# Reshaping a minibinder's interface with the Lea14 homolog

The target, the desiccation protectant protein Lea14 homolog from Mesangiospermae: MSQLLDKAKNYVAEKVTNMPKPEASVTDVDFKRVSRDSVEYLAKVSVSNPYSTPIPICEIKYSLKSAGKEIASGTIPDPGSLKASDTTMLDVPVKVPHSILLSLAKDIGADWDIDYQLDLGLVIDLPVIGNFTIPLSQKGEIKLPTLSDMFA

The starting 94-residue minibinder: SVRAAFREFARRFRDYLTSGNPEEALEALIRSLAKFILRLLGGDDEEDIEELREFLRGIAEKDRSAFFLLSLDIRNDFSPYFDDDDDEDDFLSD

Predicted complex (target, then binder):
Amino acid sequence: MSQLLDKAKNYVAEKVTNMPKPEASVTDVDFKRVSRDSVEYLAKVSVSNPYSTPIPICEIKYSLKSAGKEIASGTIPDPGSLKASDTTMLDVPVKVPHSILLSLAKDIGADWDIDYQLDLGLVIDLPVIGNFTIPLSQKGEIKLPTLSDMFA
Amino acid sequence: SVRAAFREFARRFRDYLTSGNPEEALEALIRSLAKFILRLLGGDDEEDIEELREFLRGIAEKDRSAFFLLSLDIRNDFSPYFDDDDDEDDFLSD
């Protein structure tokens, strides 16, 4: 009896440790426009669902950082479900003040590759029960469109 | 049976995702998952089921996203073995 219960608890604990989670990454960054105070980009973010069931998402909270500074944050309302056993593409608007972009440029090589950290909160809001958030975090490197890309 | 316990767990998981019954839907899911896990391991002791239920409830209260993913992972792992031919199981329940 108690040994079987201990096996069950260990099974649950191991599952919690090893269960797959959705993963997210920035797959592309499109140049959108330049304004007086900022450069606007549109980041393409892929979110994978390793499960054979759609995951219903009511909103996605995001924070994008580079060099320890937040360069974008916001909420994507009503993105729908994460497709079962597939990836879902999100358009993440990124508005970077010129001062921050110049600061990043000091650390960027000729190819404008930046290191970033993307934090997502996948908010699941069930009827009546309330909501909870599945946190995702991903670090990567992505090439920002540059002035030379504008003239190509 | 293990198959019957899995089907109850899977049903309660679907209810949890879509139901308007707040605490009852979650509590039913937790109990059905505890029962399935113990049946899968060869047990059926109600005291063990109750203790595992409290363990799972502790996880759900501390980290609801972890409990959600745990439930989803277990359902996904065992669905290929227990979730086919539901109509034929009606004949075996006699």
């Amino acid at each position: 009896m108690s040994q079987l219960l201990d096996k069950a608890k260990n099974y649950v604990a191991e599952k919690v440790t090893n269960m797959p989670k959705p993963e997210a990454s920035v797959t592309d960054v499109d140049f959108k426009r330049v304004s007086r105070d900022s450069v606007e980009y549109l980041a393409k973010v892929s979110v994978s669902n390793p499960y054979s069931t759609p995951i219903p998402i009511c909103e996605i909270k995001y924070s994008l950082k580079s060099a320890g500074k937040e360069i974008a944050s916001g909420t994507i309302p009503d993105p729908g479900s994460l497709k079962a056993s597939d990836t879902t593409m999100l358009d993440v608007p990124v508005k970077v003040p010129h001062s921050i972009l110049l600061s990043l440029a000091k650390d960027i090589g000729a190819d404008w590759d930046i290191d970033y950290q993307l934090d997502l909160g996948l908010v699941i809001d069930l009827p009546v029960i309330g909501n909870f958030t599945i946190p995702l975090s991903q670090k990567g490197e992505i090439k920002l469109p540059t002035l030379s890309d504008m003239f190509a | 049976s293990v198959r019957a316990a899995f089907r109850e767990f899977a049903r309660r998981f679907r209810d949890y995702l879509t139901s308007g019954n707040p605490e009852e839907a979650l509590e039913a899911l937790i109990r059905s998952l505890a029962k399935f896990i113990l049946r899968l391991l060869g047990g059926d002791d109600e005291e063990d089921i109750e203790e595992l239920r409290e363990f799972l409830r502790g996880i759900a209260e501390k980290d609801r996203s972890a409990f959600f993913l745990l439930s989803l992972d277990i359902r996904n792992d065992f669905s290929p073995y227990f979730d086919d031919d539901d109509d034929e199981d009606d004949f075996l329940s006699d």

At the start, binder helices 2 and 3 lay along the target's N-terminal helical stretch, around L5, A8, Y11 and V12. Binder helix 4 reached target K15 and M19, the Y51 to I55 loop, and strand residues I124, F132 and I134. The target's L126 to I129 loop met binder helices 1 and 2.

All structures and binding outcomes here were computed, and none was measured in an assay. Each variant added binder substitutions to the best design so far and was compared with it.

## Along the target's N-terminal helix

L38M/D77G ranked about level with the start and was not kept. In helix 2, methionine turned a glancing contact with target L4 into a closer one. In helix 4, glycine gave up the salt bridge to target K15, suggesting that this charge pair was dispensable, unless the methionine offset its loss.

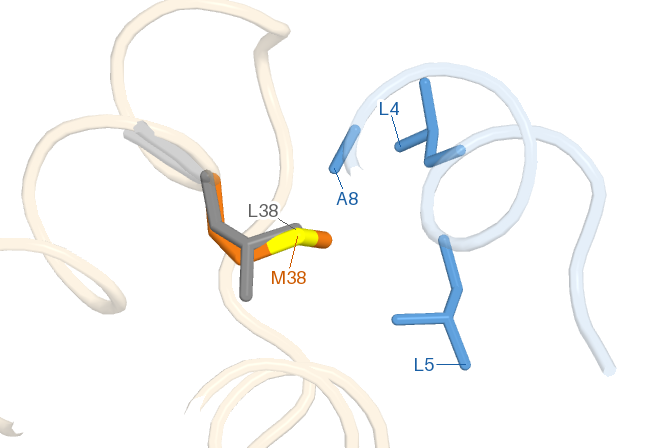
L38M near target L4, L5 and A8, with the old side chain gray, the new one orange and target residues blue. Dashes in these pictures mark polar contacts in a single prediction; the discussion ignores those that don't recur across predictions.

I37V/L70P was predicted to impair binding and was dropped. Valine still reached target A8 and Y11, and proline kept target K15 and V16 while adding M19. However, binder F68 lost target I55 and I134. Proline lacks the amide hydrogen needed within a helix, so it may have distorted helix 4.

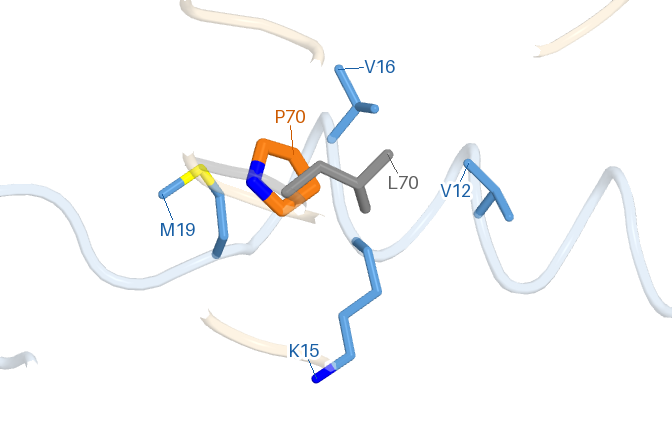
L70P with target V12, K15, V16 and M19.

E51A/I74V made no appreciable predicted difference, and the start stayed in place. Alanine in helix 3 still touched target L5, while the shorter valine in helix 4 only grazed target Y11 and K15. Neither side chain seemed to need its full length.

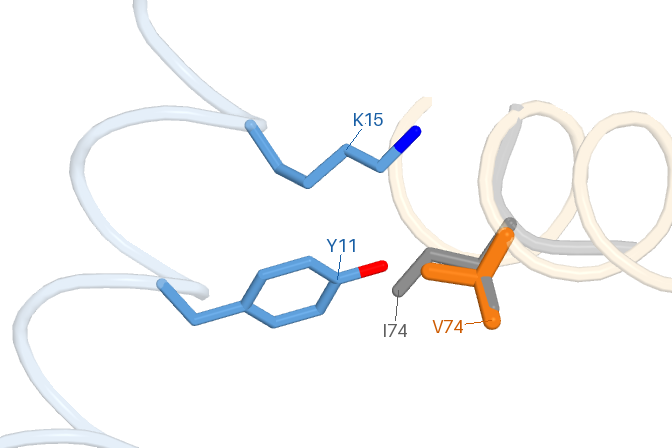
I74V beside target Y11 and K15.

L41I/L69A was predicted to destabilize the complex severely and was discarded. Binder L41 had rested against target K7 and A8, and binder L69 against target M19 and I134. The variant could not be placed reliably, so its contacts are unknown. Alanine may have left a hydrophobic gap, but the branched isoleucine could also have fitted poorly.

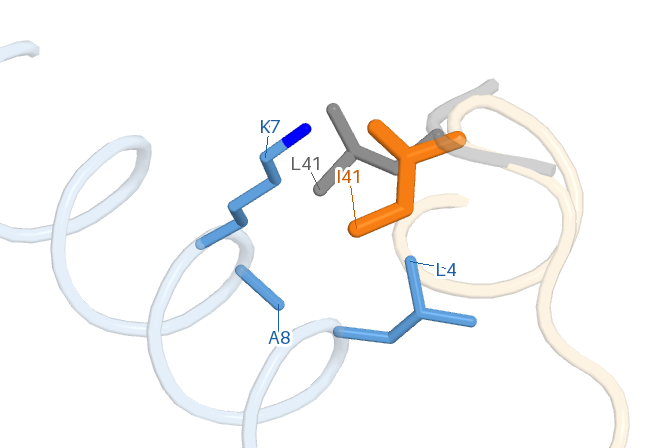
L41I with target L4, K7 and A8.

## Helix 4 and the target's strands and loops

P22A/L69R/L70Y ranked far lower and was also set aside. It replaced the helix 2 proline touching target V128 and I129, along with both leucines facing target K15, V16, M19 and I134. No dependable binding position emerged. A charge and a bulky ring might suit this largely nonpolar surface badly, although the effects could not be separated.

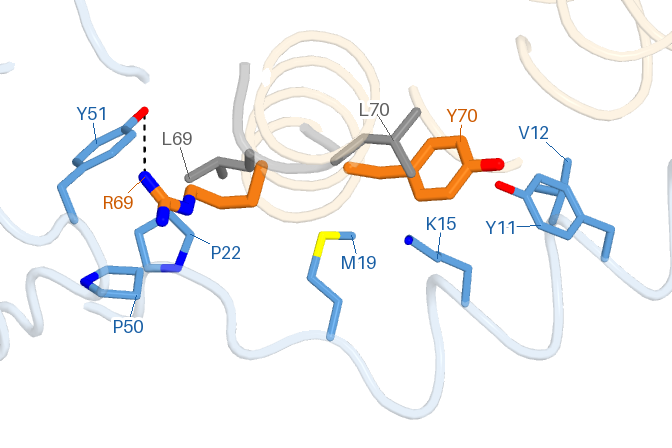
L69R and L70Y among target Y11, V12, K15, M19, P22 and Y51.

For R64P/S65G the predicted effect was positive, and it became the best design so far. Binder R64 had touched target F132, whereas proline lay against target I129. Glycine gave up the serine's contact with target I134 and only brushed F132. Binder Y16 also moved from target L126 to P127, hydrogen bonding to its backbone. Proline is easily accommodated near a helix's start, and the compact pair may have let the target loop settle closer.

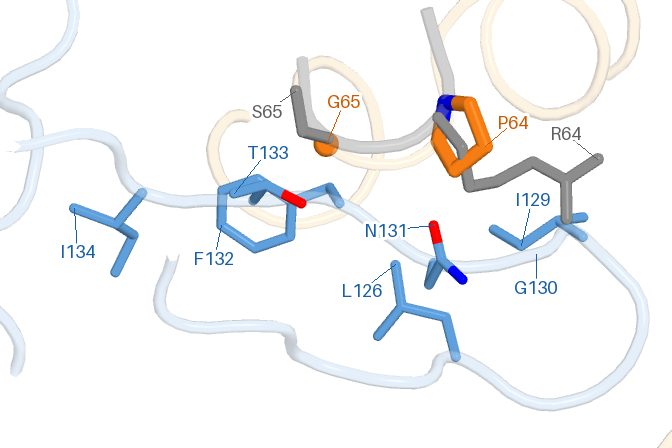
R64P and S65G beside target L126, I129, F132 and I134.

L72E/I74V was predicted to weaken binding and was not adopted. Glutamate kept target Y51 and T53 and gained a hydrogen bond to T53, but lost the leucine's contact with target I55. Valine exchanged target Y11 for K15. Since I74V had been tolerated earlier, the likelier cost was putting a charge where leucine had covered nonpolar surface.

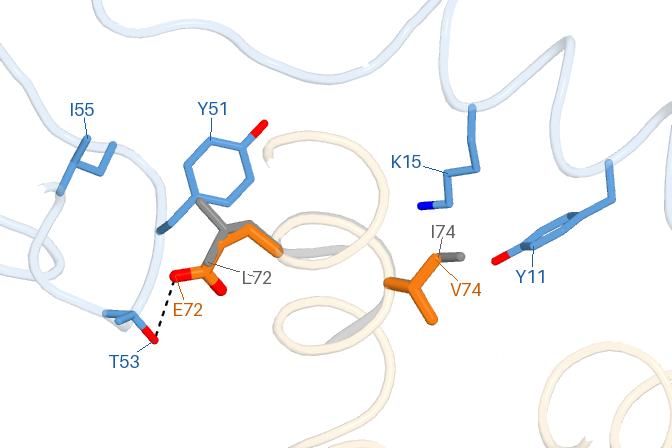
L72E and I74V with target Y11, K15, Y51, T53 and I55.

## The helical face and its edges

L52F/D77E left the ranking essentially unchanged and was not retained. In helix 3, leucine had touched target A8, and phenylalanine extended this to L5, K9 and V12. Glutamate preserved the salt bridge to target K15. Meanwhile binder I37 lost target A8 and binder L70 lost target V16, so the ring may merely have redistributed the packing.

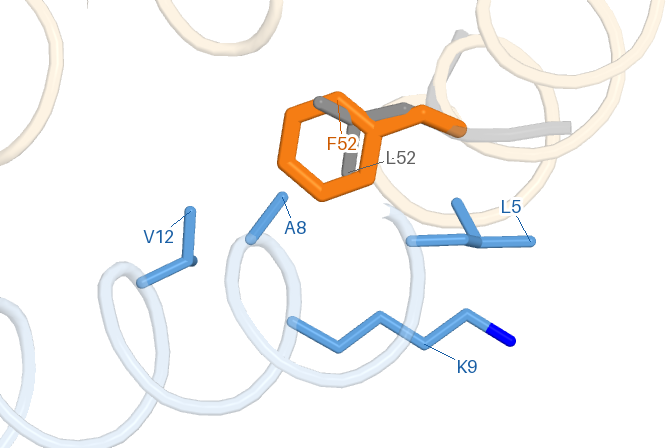
L52F against target L5, A8, K9 and V12.

The predicted effect of L41Y/F67R/L69I was strongly negative, ruling it out. Binder L41 had contacted target L4, K7 and A8, binder F67 had skimmed target I129, and binder L69 had touched target M19. The new arrangement was too uncertain to interpret. Every variant replacing L69 had now fared very badly, hinting that leucine's shape mattered, though it was never changed alone.

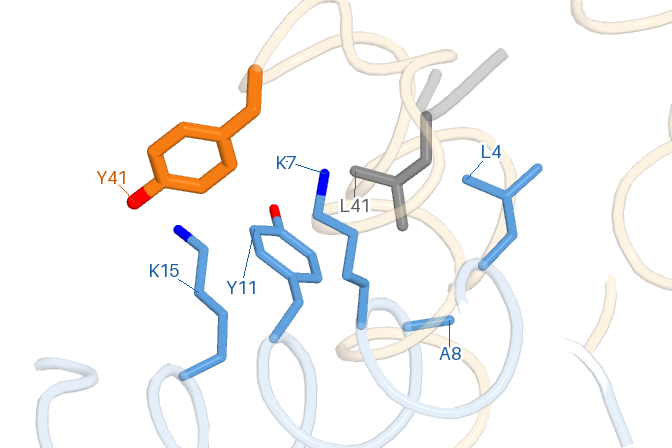
L41Y, laid onto the earlier design's pose, with target L4, K7, A8, Y11 and K15.

L38V/F91Y ranked much the same, so the best design so far stood. Like methionine before it, valine made closer contact with target L4 without an evident gain. Binder position 91, in the terminal loop, had no lasting target contact with either ring.

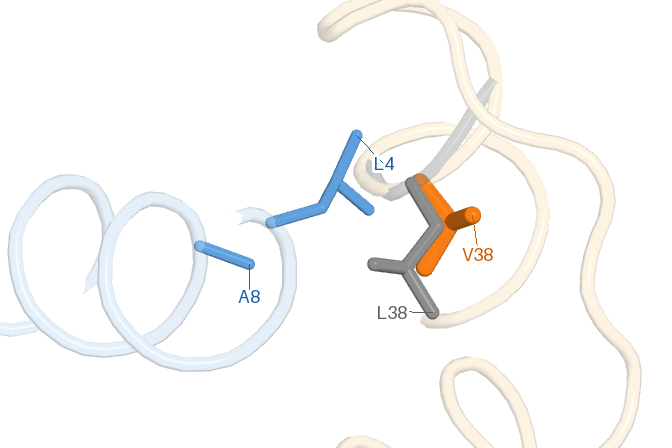
L38V near target L4 and A8.

I74R/D77V was neutral in the prediction and went no further. Arginine left target Y11 and hydrogen bonded to target T53. Valine replaced the salt bridge with packing against target K15 and M19, plus a backbone hydrogen bond to K15. This end of helix 4 apparently accepted quite different chemistries.

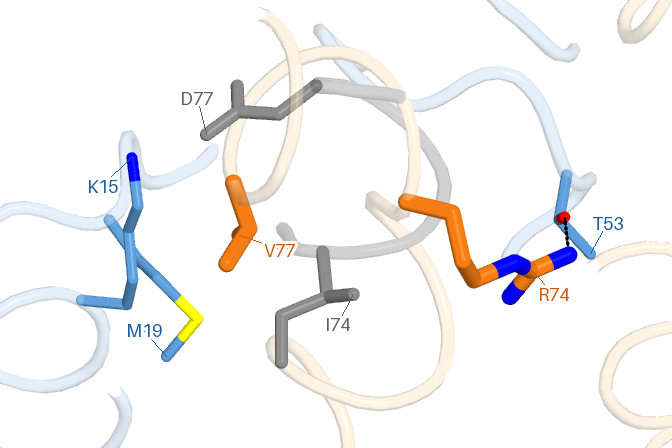
I74R and D77V with target K15, M19 and T53, the old binder laid onto the new pose.

D73F/L92I ranked lower and was rejected. Phenylalanine kept the aspartate's contacts with target K15, M19 and Y51 and added P20, but could not form its salt bridge. Binder position 92 stayed off the interface. The ring may have been too bulky for this partly polar spot in helix 4.

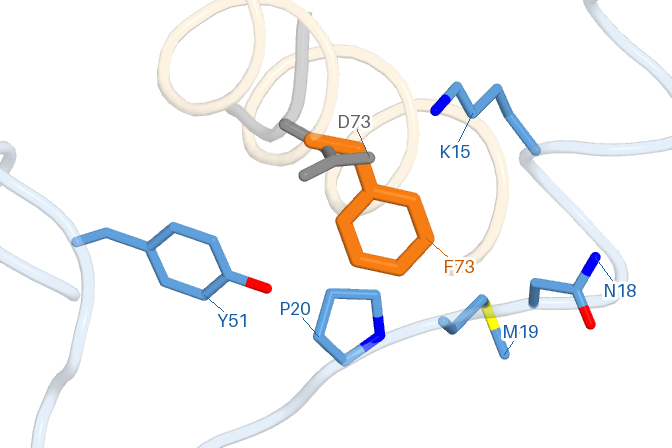
D73F among target K15, N18, M19, P20 and Y51.

A10V/L41Q was predicted to stabilize the complex and was carried forward. Binder position 10, in helix 1, made no stable target contact before or after. Glutamine kept target K7 and A8 but released L4, while binder I37, L38 and L40 gained target V12, L4 and Y11, respectively. A flexible polar side chain may suit the spot beside the lysine, though valine could have helped within the binder's fold.

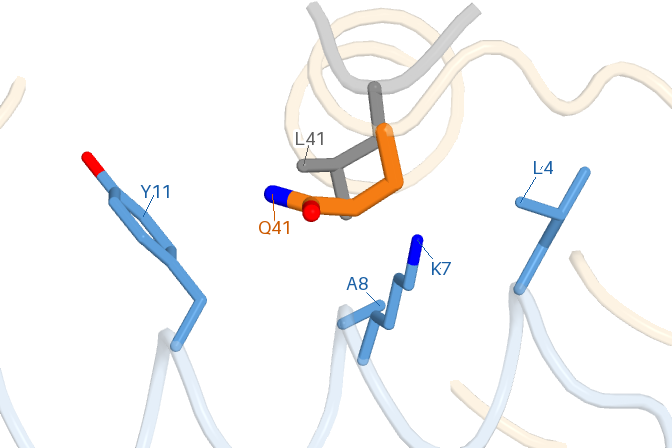
L41Q with target L4, K7, A8 and Y11.

## The S52 loop and the surrounding surface

Y16F/N76V was predicted to impair binding heavily and was not kept. Without its hydroxyl, binder residue 16 lost the hydrogen bond to the backbone of target P127 and shifted to L126. Valine in helix 4 lost the asparagine's hydrogen bonds to the side chain and backbone of target S52, scarcely reaching that loop. Either polar attachment, or both, may have been important.

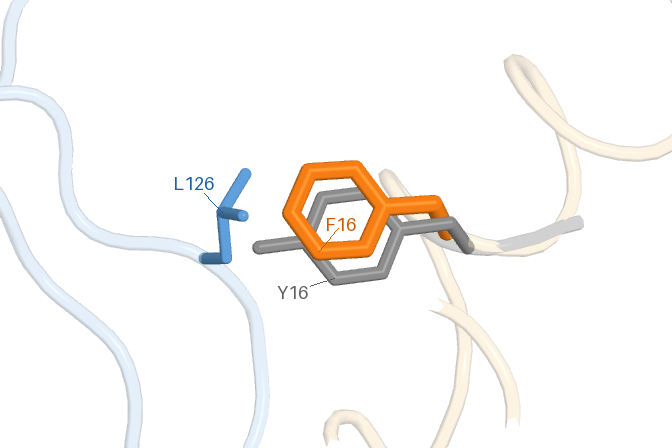
Y16F beside target L126, the old binder laid onto the new pose.

F55Y/L92F neither rose nor fell appreciably in rank and was left behind. Tyrosine in helix 3 covered target K9 and V12 as phenylalanine had, with no hydrogen bond to the target from its hydroxyl. Binder position 92 again made no persistent contact.

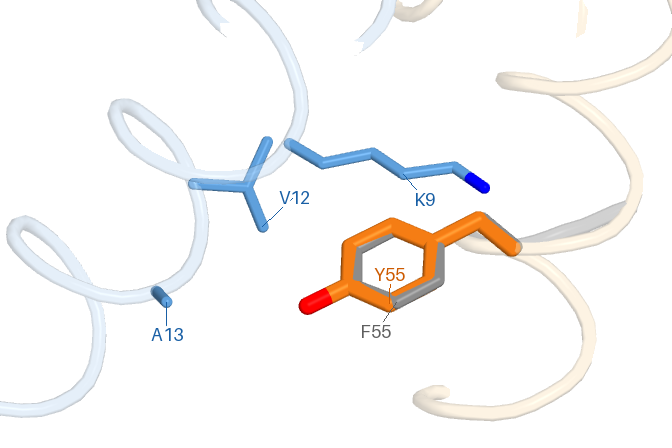
F55Y against target K9, V12 and A13.

With F55Y/N76D, predicted binding held steady, and the best design so far remained. Tyrosine behaved as before. Aspartate preserved the hydrogen bonds to target S52, and binder R75 also bonded to that serine. Asparagine and aspartate both offer a short side chain with an acceptor oxygen, which plausibly made them interchangeable where valine had lost the bonds.

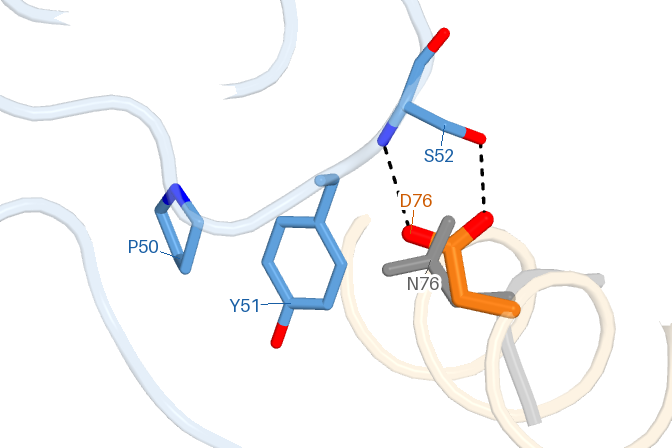
N76D beside target P50, Y51 and S52.

A60L/D73S/N76D was predicted to improve binding and became the best design so far. In helix 3, leucine reached target I129, which alanine had not steadily touched in the preceding design. Serine kept target Y51 but gave up M19 and the K15 salt bridge, while binder L69 gained target P22. Aspartate 76 maintained the bonds to target S52.

Because N76D had been neutral alongside F55Y, the added hydrophobic contact or the smaller residue 73 seemed likelier sources of the gain. The result also suggested that D73F had suffered more from bulk than from losing the salt bridge.

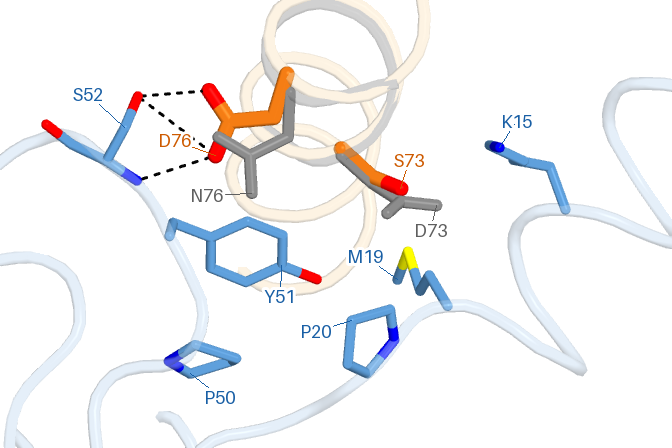
D73S and N76D with target K15, M19, P20, Y51 and S52.

L38E/L70M ranked about equally and was not taken up. Glutamate loosened the contact with target L4, again suggesting that binder position 38 contributed little. Methionine, flexible and nonpolar like leucine, retained target K15 and V16.

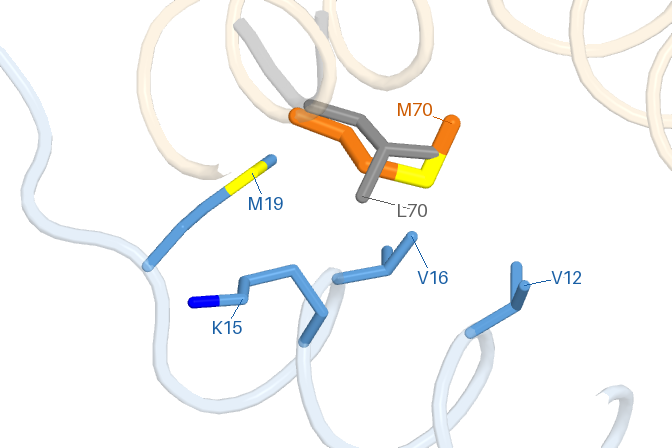
L70M with target V12, K15, V16 and M19.

## What the predictions favor at this site

The best design overall carried A10V/L41Q/A60L/R64P/S65G/D73S/N76D. It ranked far higher than the start, with a confidently predicted interface.

Its sequence: SVRAAFREFVRRFRDYLTSGNPEEALEALIRSLAKFILRLQGGDDEEDIEELREFLRGILEKDPGAFFLLSLSIRDDFSPYFDDDDDEDDFLSD

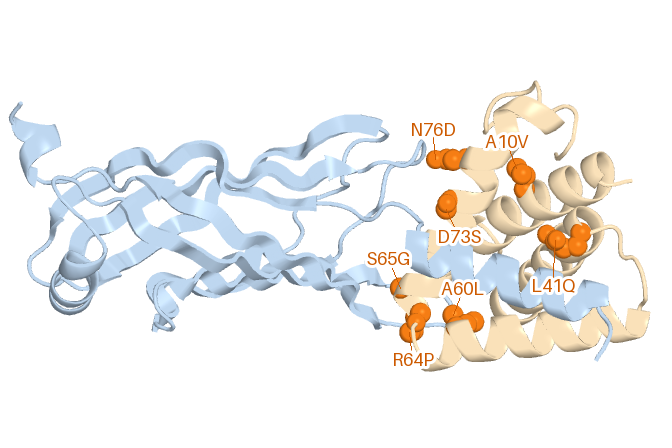
The final complex, with the target pale blue, the binder pale orange and side chains differing from the start as orange spheres.

The predictions favor a hydrophobic center. Binder I37, L52, F55 and L56 covered the target helix around A8 and V12, while binder L60, P64 and F68 covered the region around target I129 and F132. Leucine looks safest at binder 69, facing target M19 and I134, and at binder 72, facing target Y51 and I55. Binder 70 accepted leucine or methionine.

Around that center, the predictions favor tyrosine at binder 16 for the target P127 backbone, and asparagine or aspartate at binder 76 for target S52. Glutamine at 41, glycine at 65 and serine at 73 belonged to higher-ranking combinations, although none was tested alone. Binder positions 38, 74 and 77 were permissive, and neither salt bridge to target K15 appeared essential.

The changes to avoid, on this predicted evidence, are replacing binder L69, placing proline or tyrosine at 70, a charge at 72 or a large ring at 73, and removing the hydrogen bonding groups at 16 and 76 together.